Biochemist: The target is a MarR family transcriptional regulator from Actinomycetes: MNGDAPTSLAVRLRQAEAAIRGRLLPVLVEHGLSMEHWRIVAVVDDHPGIGMSSVAAAAVVPAATLTRHMDKLVELGLVVRHVDPADRRRVVVALSPRGRDLAALLRAEERLAAHPAALEVTGADTHLQVTG

The starting binder is this nanobody: QVQLVESGGGLVQAGGSLRLSCAASGAYSSLGVVTWFRQAPGKEREFVAAVNVRSGSSTYLPSVKGRFTISRDNAKNTVYLQMSSLKPEDTAVYYCGGLSYRSGIFSKKYDYWGQGTQVTVSS

Predicted complex (target, then binder):
């Protein structure tokens, strides 16, 4: 395979995901987690109190497997599940303190995995920059 | 909520070594990445090295890889840049920048900056 970016968007996105996985996997394996677990954790971190019914689509995981993944995350002490005080038919999730610490670590790892230019500051400019 | 202060710069002969420190005060626990940059006179600020302060993972500018080592000591809320085999082209003001762990992956804007420390390498 050549070193040039492929022309297919689908292939490029798959390659980008594989690169991120390579950087995150050592940490994930250490904690007994998969990329799917990380996507769930990241979504919950972004939306504390998100309803269980919304998580599968937001984290891009199959709905059929969400409960098993979430059960694992609760068992590991990373996620807390409870009934919404405002609507008892609604189950909501949030990260525990341990889950927030793990999320912080993994987000920082994603930042290092981004293209080196994403970590650079060009000149003395104060305008927004877009990473490649 | 985080303040960064660099120290350890100075004048050194080519081939010599220096250790820079980036001491953080305030909400150190909010940081995810600390990065060293440098800026030589008349040049743009350039990336030197970055560390994930939570995992210790690092990445380097290719021209300094093997000569510089970035590390962190979370007990002291400090990130170090150990510089070895210094060359005159390493002469610059060195700055540390901090990224919160919640900063977007596509953002190039650093949340916190130190004031800089001068490194001068004489030939």

Structural biologist: All the structures and binding effects we discuss are computed predictions, not laboratory measurements.

Biochemist: Numbering sequentially along each chain, the first candidate is Arg54Val/Phe106Leu. The binder's Arg54, in CDR2, rests against target Ala104 and Leu105, while its Phe106, in CDR3, grazes target Arg111. Is binding lost?

Structural biologist: Yes, predicted binding declines. No reliable binding arrangement emerges, and I can't separate the two mutations' effects.

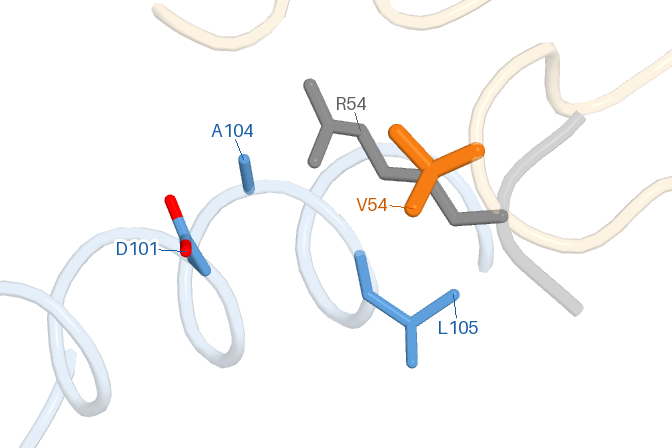
Arg54Val is shown near target Asp101, Ala104 and Leu105, with the old side chain gray, the new one orange and target residues blue. Only one of the repeated predictions is pictured each time, with dashes for its possible hydrogen bonds; the discussion ignores those that don't recur across predictions.

Biochemist: In CDR3, Tyr101 lies against target Ala104, and binder Lys109 has no steady partner. Is Tyr101Arg/Lys109Trp a help, a hindrance, or neither?

Structural biologist: A major hindrance, as modelled. The nanobody's placement becomes uncertain, leaving no contacts to explain why.

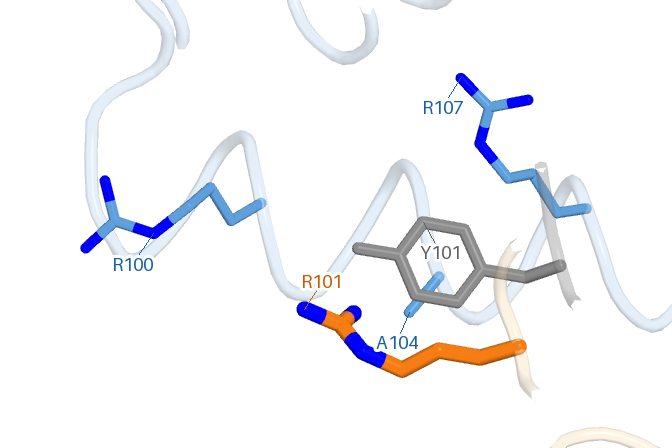
Tyr101Arg is shown with target Arg100, Ala104 and Arg107.

Biochemist: Ile105 in CDR3 touches target Glu110 and Ala114. If Ile105Leu/Lys109Trp were the only change from the start, would binding remain the same?

Structural biologist: No, it is expected to decrease, with no dependable complex. Lys109Trp recurs here, but this pair can't establish its responsibility.

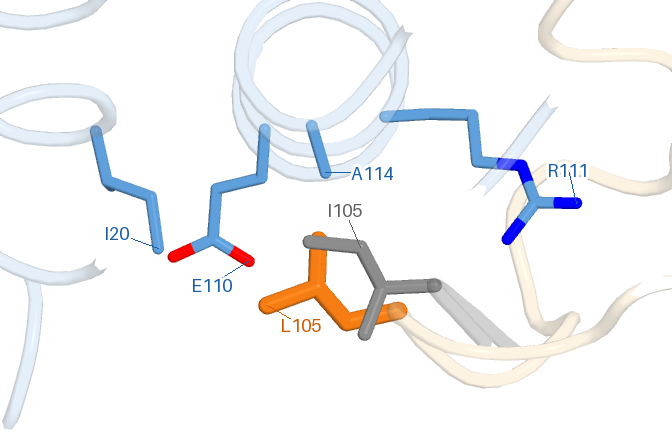
Ile105Leu is shown with target Ile20, Glu110, Arg111 and Ala114.

Biochemist: Is binding lost with Lys109Trp alone, given that this lysine has no lasting target contact?

Structural biologist: Yes, computed binding declines, and the docking is unresolved. Contacts don't explain it, but this mutation could account for the previous candidate's decline.

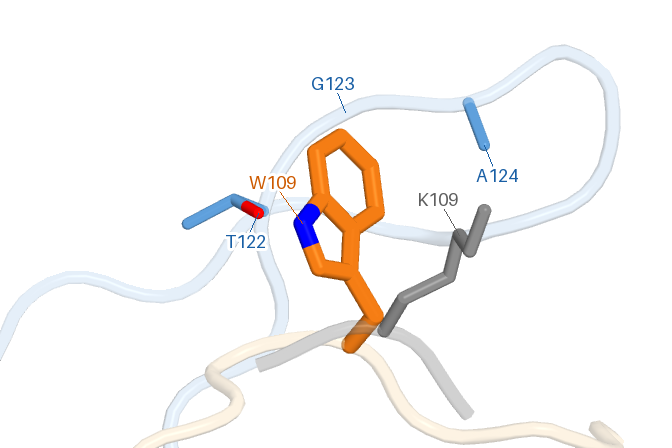
Lys109Trp is shown with target Thr122, Gly123 and Ala124.

Biochemist: What is your verdict on Tyr101Arg alone, replacing the ring against target Ala104?

Structural biologist: A predicted hindrance, again without a trustworthy placement. Nearby target Arg107 and Arg111 may repel the added positive charge. Both halves of Tyr101Arg/Lys109Trp therefore appear costly.

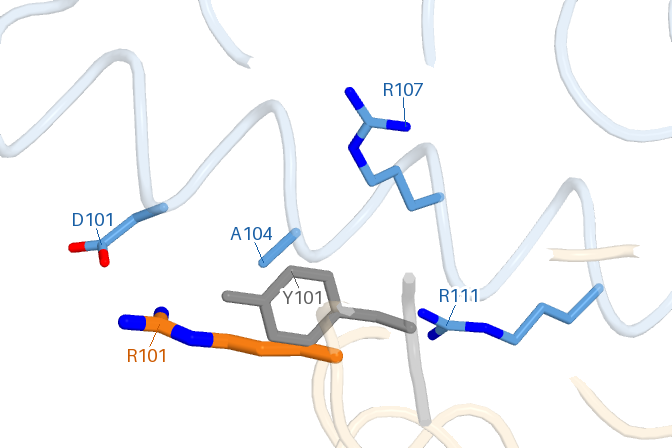
Tyr101Arg is shown with target Asp101, Ala104, Arg107 and Arg111.

Biochemist: Ser58 in CDR2 brushes target Leu112. With only Ser58Thr, would binding remain the same?

Structural biologist: Yes, about the same in the prediction. The nanobody shifts, its Thr58 backbone hydrogen-bonds to target Arg23, and framework Phe47 meets target His115. These contacts bring no clear advantage, so the start remains the best design so far.

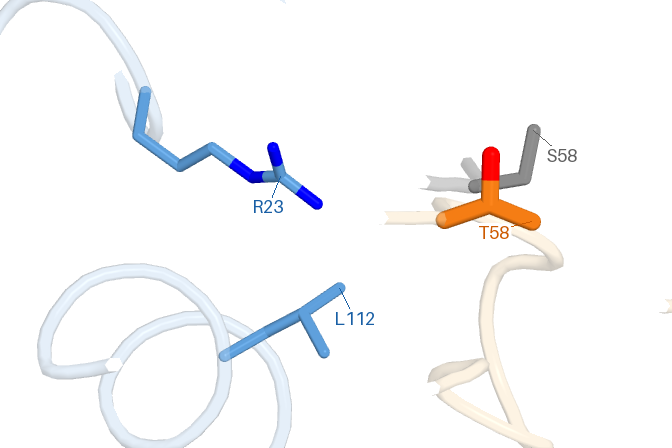
Ser58Thr is shown with target Arg23 and Leu112.

Biochemist: Arg54Leu/Tyr101Pro replaces the arginine against target Ala104 and Leu105 and the tyrosine against target Ala104. Is binding lost?

Structural biologist: No, a large gain is predicted, making this the best design so far. Both new residues keep those partners as the nanobody shifts. Binder Thr59 now meets target Leu112, and binder Arg102 hydrogen-bonds to the backbone of target Arg100, though that brings like charges close.

Leucine plausibly suits this nonpolar patch of helix, and proline may stiffen CDR3, but neither can be credited separately. Both carry forward.

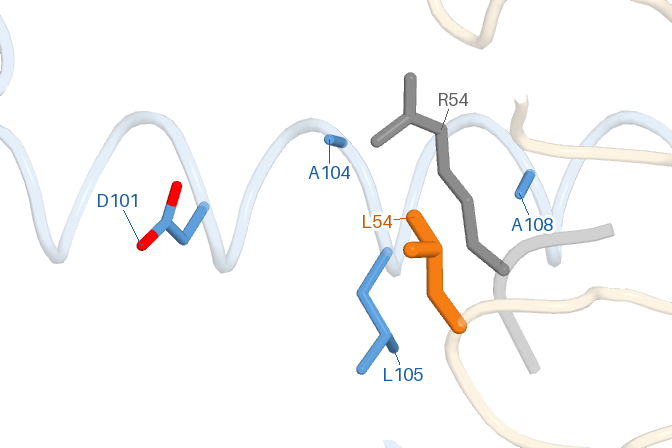
Arg54Leu is shown with target Asp101, Ala104, Leu105 and Ala108.

Biochemist: In that design, CDR2's Val51 only skims target Leu112. Does Val51Asp help, hinder, or neither?

Structural biologist: It hinders predicted binding. The aspartate still skims target Leu112, and binder Ala50 gains contact there, but binder Ser103 loses its backbone hydrogen bond to target Arg111. Position 51 usually faces into a nanobody's core, where a charge could disturb the loops.

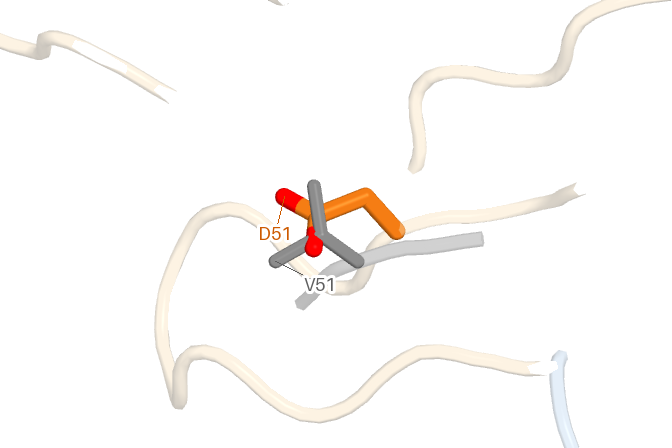
Val51Asp is shown with no target residue close enough to draw.

Biochemist: Gly32 in CDR1 lightly touches target Ala108. If Gly32Arg were the only difference from the best design so far, would binding hold steady?

Structural biologist: No, it is predicted to fall sharply. The arginine reaches target Ala104 and the nanobody moves. Binder Pro101 loses target Ala104, binder Ser55 loses target Leu105, and binder Arg102 loses its hydrogen bond to target Arg100. The long side chain probably crowds out its neighbors.

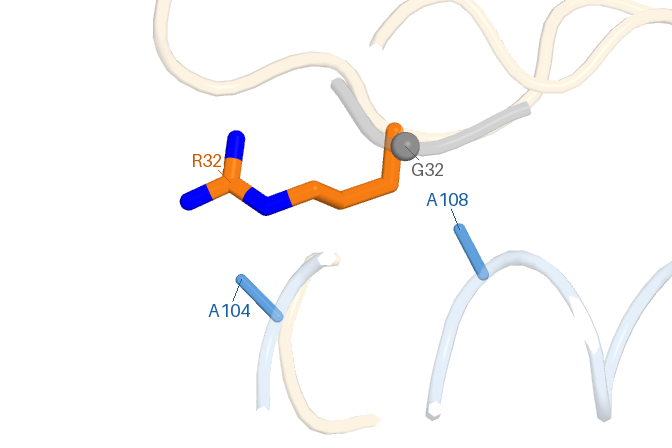
Gly32Arg is shown with target Ala104 and Ala108.

Biochemist: CDR2's Ala50 grazes target Leu112. CDR3's Arg102 forms a salt bridge with target Asp45 and bonds to the target's Arg100 backbone, near the positive charges of target Arg100 and Arg107. Is binding lost with Ala50Arg/Arg102Leu?

Structural biologist: Yes, modelled binding drops steeply, and no convincing arrangement remains. Losing the salt bridge or adding bulk at position 50 could each be responsible.

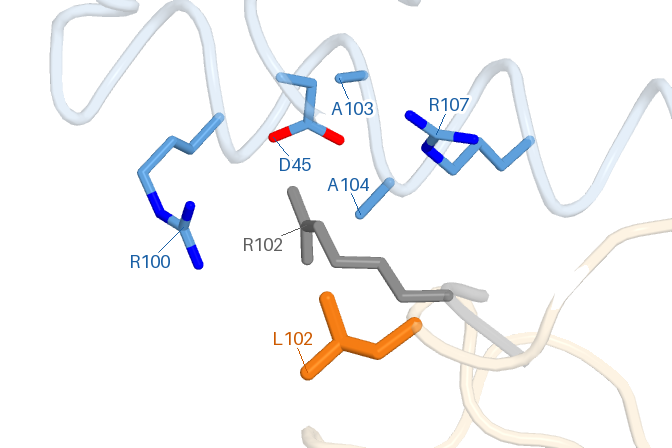
Arg102Leu, overlaid on the earlier design's pose, is shown with target Asp45, Arg100, Ala103, Ala104 and Arg107.

Biochemist: CDR2's Asn52 hydrogen-bonds to the target's Glu109 and Leu105 backbone, and nestles against target Ala108 and Leu112. CDR3's Gly104 bonds through its backbone to target Arg111. Your verdict on Asn52Ile/Gly104Trp?

Structural biologist: A severe predicted hindrance, with the placement unsettled. Isoleucine can't make asparagine's side-chain hydrogen bonds, and tryptophan may distort a turn that needs glycine. Either could contribute.

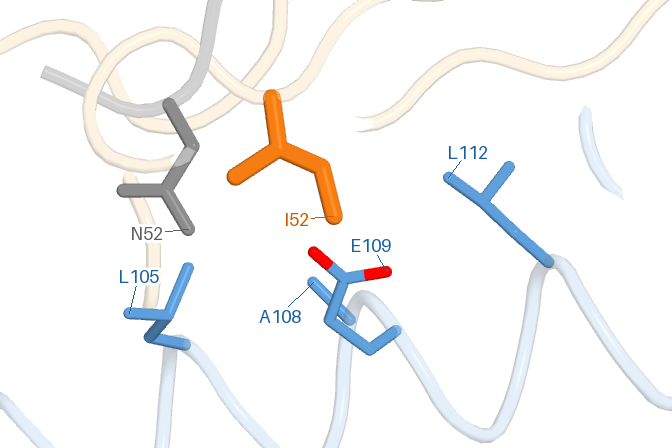
Asn52Ile is shown with target Leu105, Ala108, Glu109 and Leu112.

Biochemist: CDR2's Ser55 touches target Leu105 and hydrogen-bonds to target Glu109, while the binder's Ser58 backbone now bonds to target Arg23. Would binding remain the same with Ser55Gly/Ser58His?

Structural biologist: Yes, computed binding is roughly unchanged, and neither mutation is kept. The nanobody shifts, and its Gly55 merely brushes target Leu105, suggesting the serine's hydrogen bond is dispensable. Binder His58 retains the backbone bond, which needs no particular side chain.

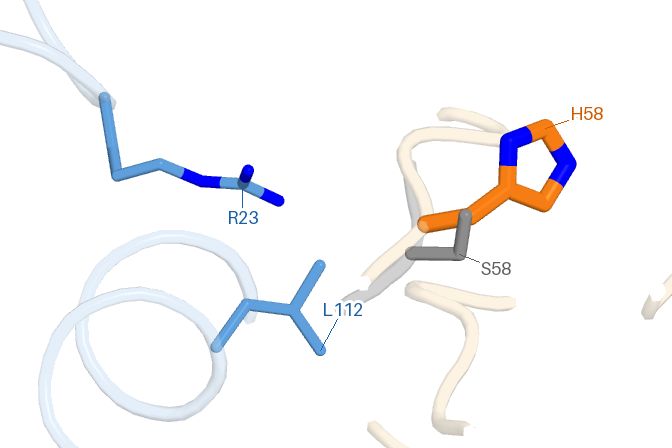
Ser58His is shown with target Arg23 and Leu112.

Biochemist: Is binding lost with Ser55Arg, at that same serine beside target Leu105 and Glu109?

Structural biologist: No, predicted binding improves, and this becomes the best design so far. The arginine gives up the hydrogen bond but keeps target Leu105, reaches target Val27 and forms a salt bridge with target Glu30. Its long stem probably covers the nonpolar residues while delivering a charge to an acid that serine can't reach.

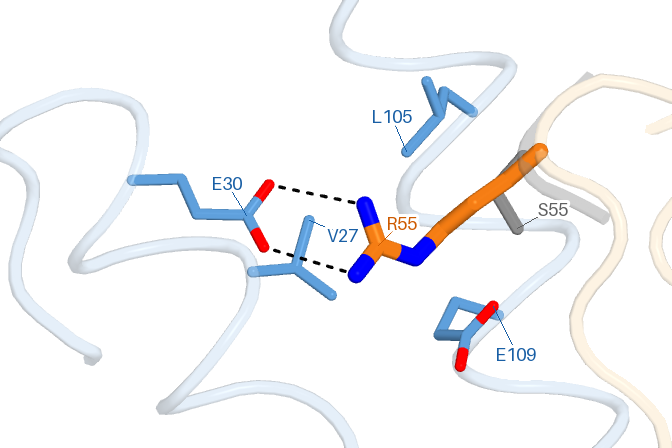
Ser55Arg is shown with target Val27, Glu30, Leu105 and Glu109.

Biochemist: Asn52Glu replaces the asparagine bonded to the target's Glu109 and Leu105 backbone. A help, a hindrance, or neither?

Structural biologist: A large hindrance in the prediction, with no reliable complex. Glutamate's charged side chain can't donate those hydrogen bonds and probably repels target Glu109.

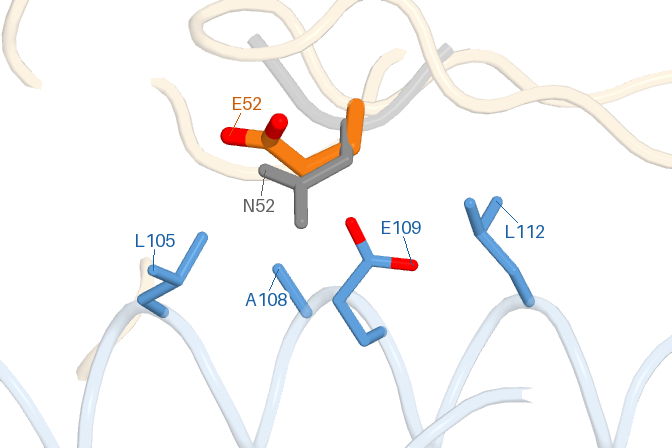
Asn52Glu is shown with target Leu105, Ala108, Glu109 and Leu112.

Biochemist: If Gly32Thr, at the glycine grazing target Ala108, were the only difference from the best design so far, would binding remain the same?

Structural biologist: No, it is expected to decrease. Threonine only brushes target Ala104 and Ala108, and the nanobody shifts. Binder Arg55 gains contact with target Glu109, and the binder's Ser107 backbone bonds to target Arg111. However, binder Asn52, Arg102 and Ser103 lose hydrogen bonds to target Leu105, Arg100 and Arg111, respectively. Even modest bulk here seems to unseat the interface.

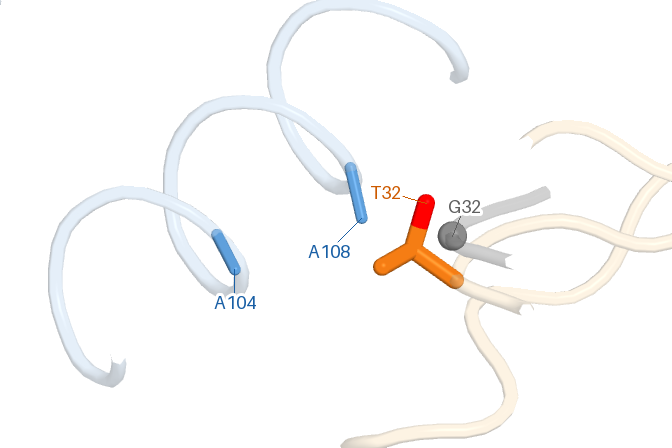
Gly32Thr is shown with target Ala104 and Ala108.

Biochemist: Which design is best overall?

Structural biologist: Arg54Leu/Ser55Arg/Tyr101Pro, which has a confidently modelled interface and is predicted to bind far better than the start: QVQLVESGGGLVQAGGSLRLSCAASGAYSSLGVVTWFRQAPGKEREFVAAVNVLRGSSTYLPSVKGRFTISRDNAKNTVYLQMSSLKPEDTAVYYCGGLSPRSGIFSKKYDYWGQGTQVTVSS

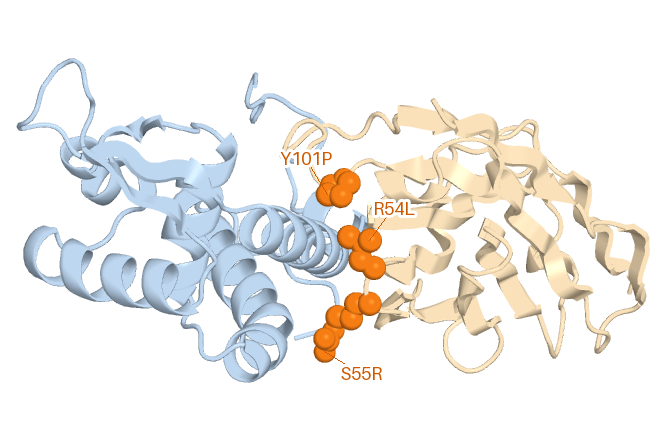
The final complex is shown with the target pale blue, the binder pale orange and the Arg54Leu/Ser55Arg/Tyr101Pro side chains as orange spheres.

Biochemist: What does this target want from a binder?

Structural biologist: The predictions favor nonpolar cover along the target helix bearing Ala104, Leu105, Ala108, Arg111 and Leu112, supplied by binder Val33, Leu54, Thr59, Leu99 and Pro101. Framework Phe47 extends that cover to target His115 and Pro116.

They also favor hydrogen-bond donors, binder Asn52 and Ser57, facing target Glu109, and arginines at binder positions 55 and 102 pairing with target Glu30 and Asp45. The binder's backbone holds target Arg111 through positions 103 and 104, and target Arg23 through position 58, where serine, threonine and histidine all appear acceptable.

In the binder, they disfavor bulk at 32, acids at 51 and 52, arginine at 101 and tryptophan at 109.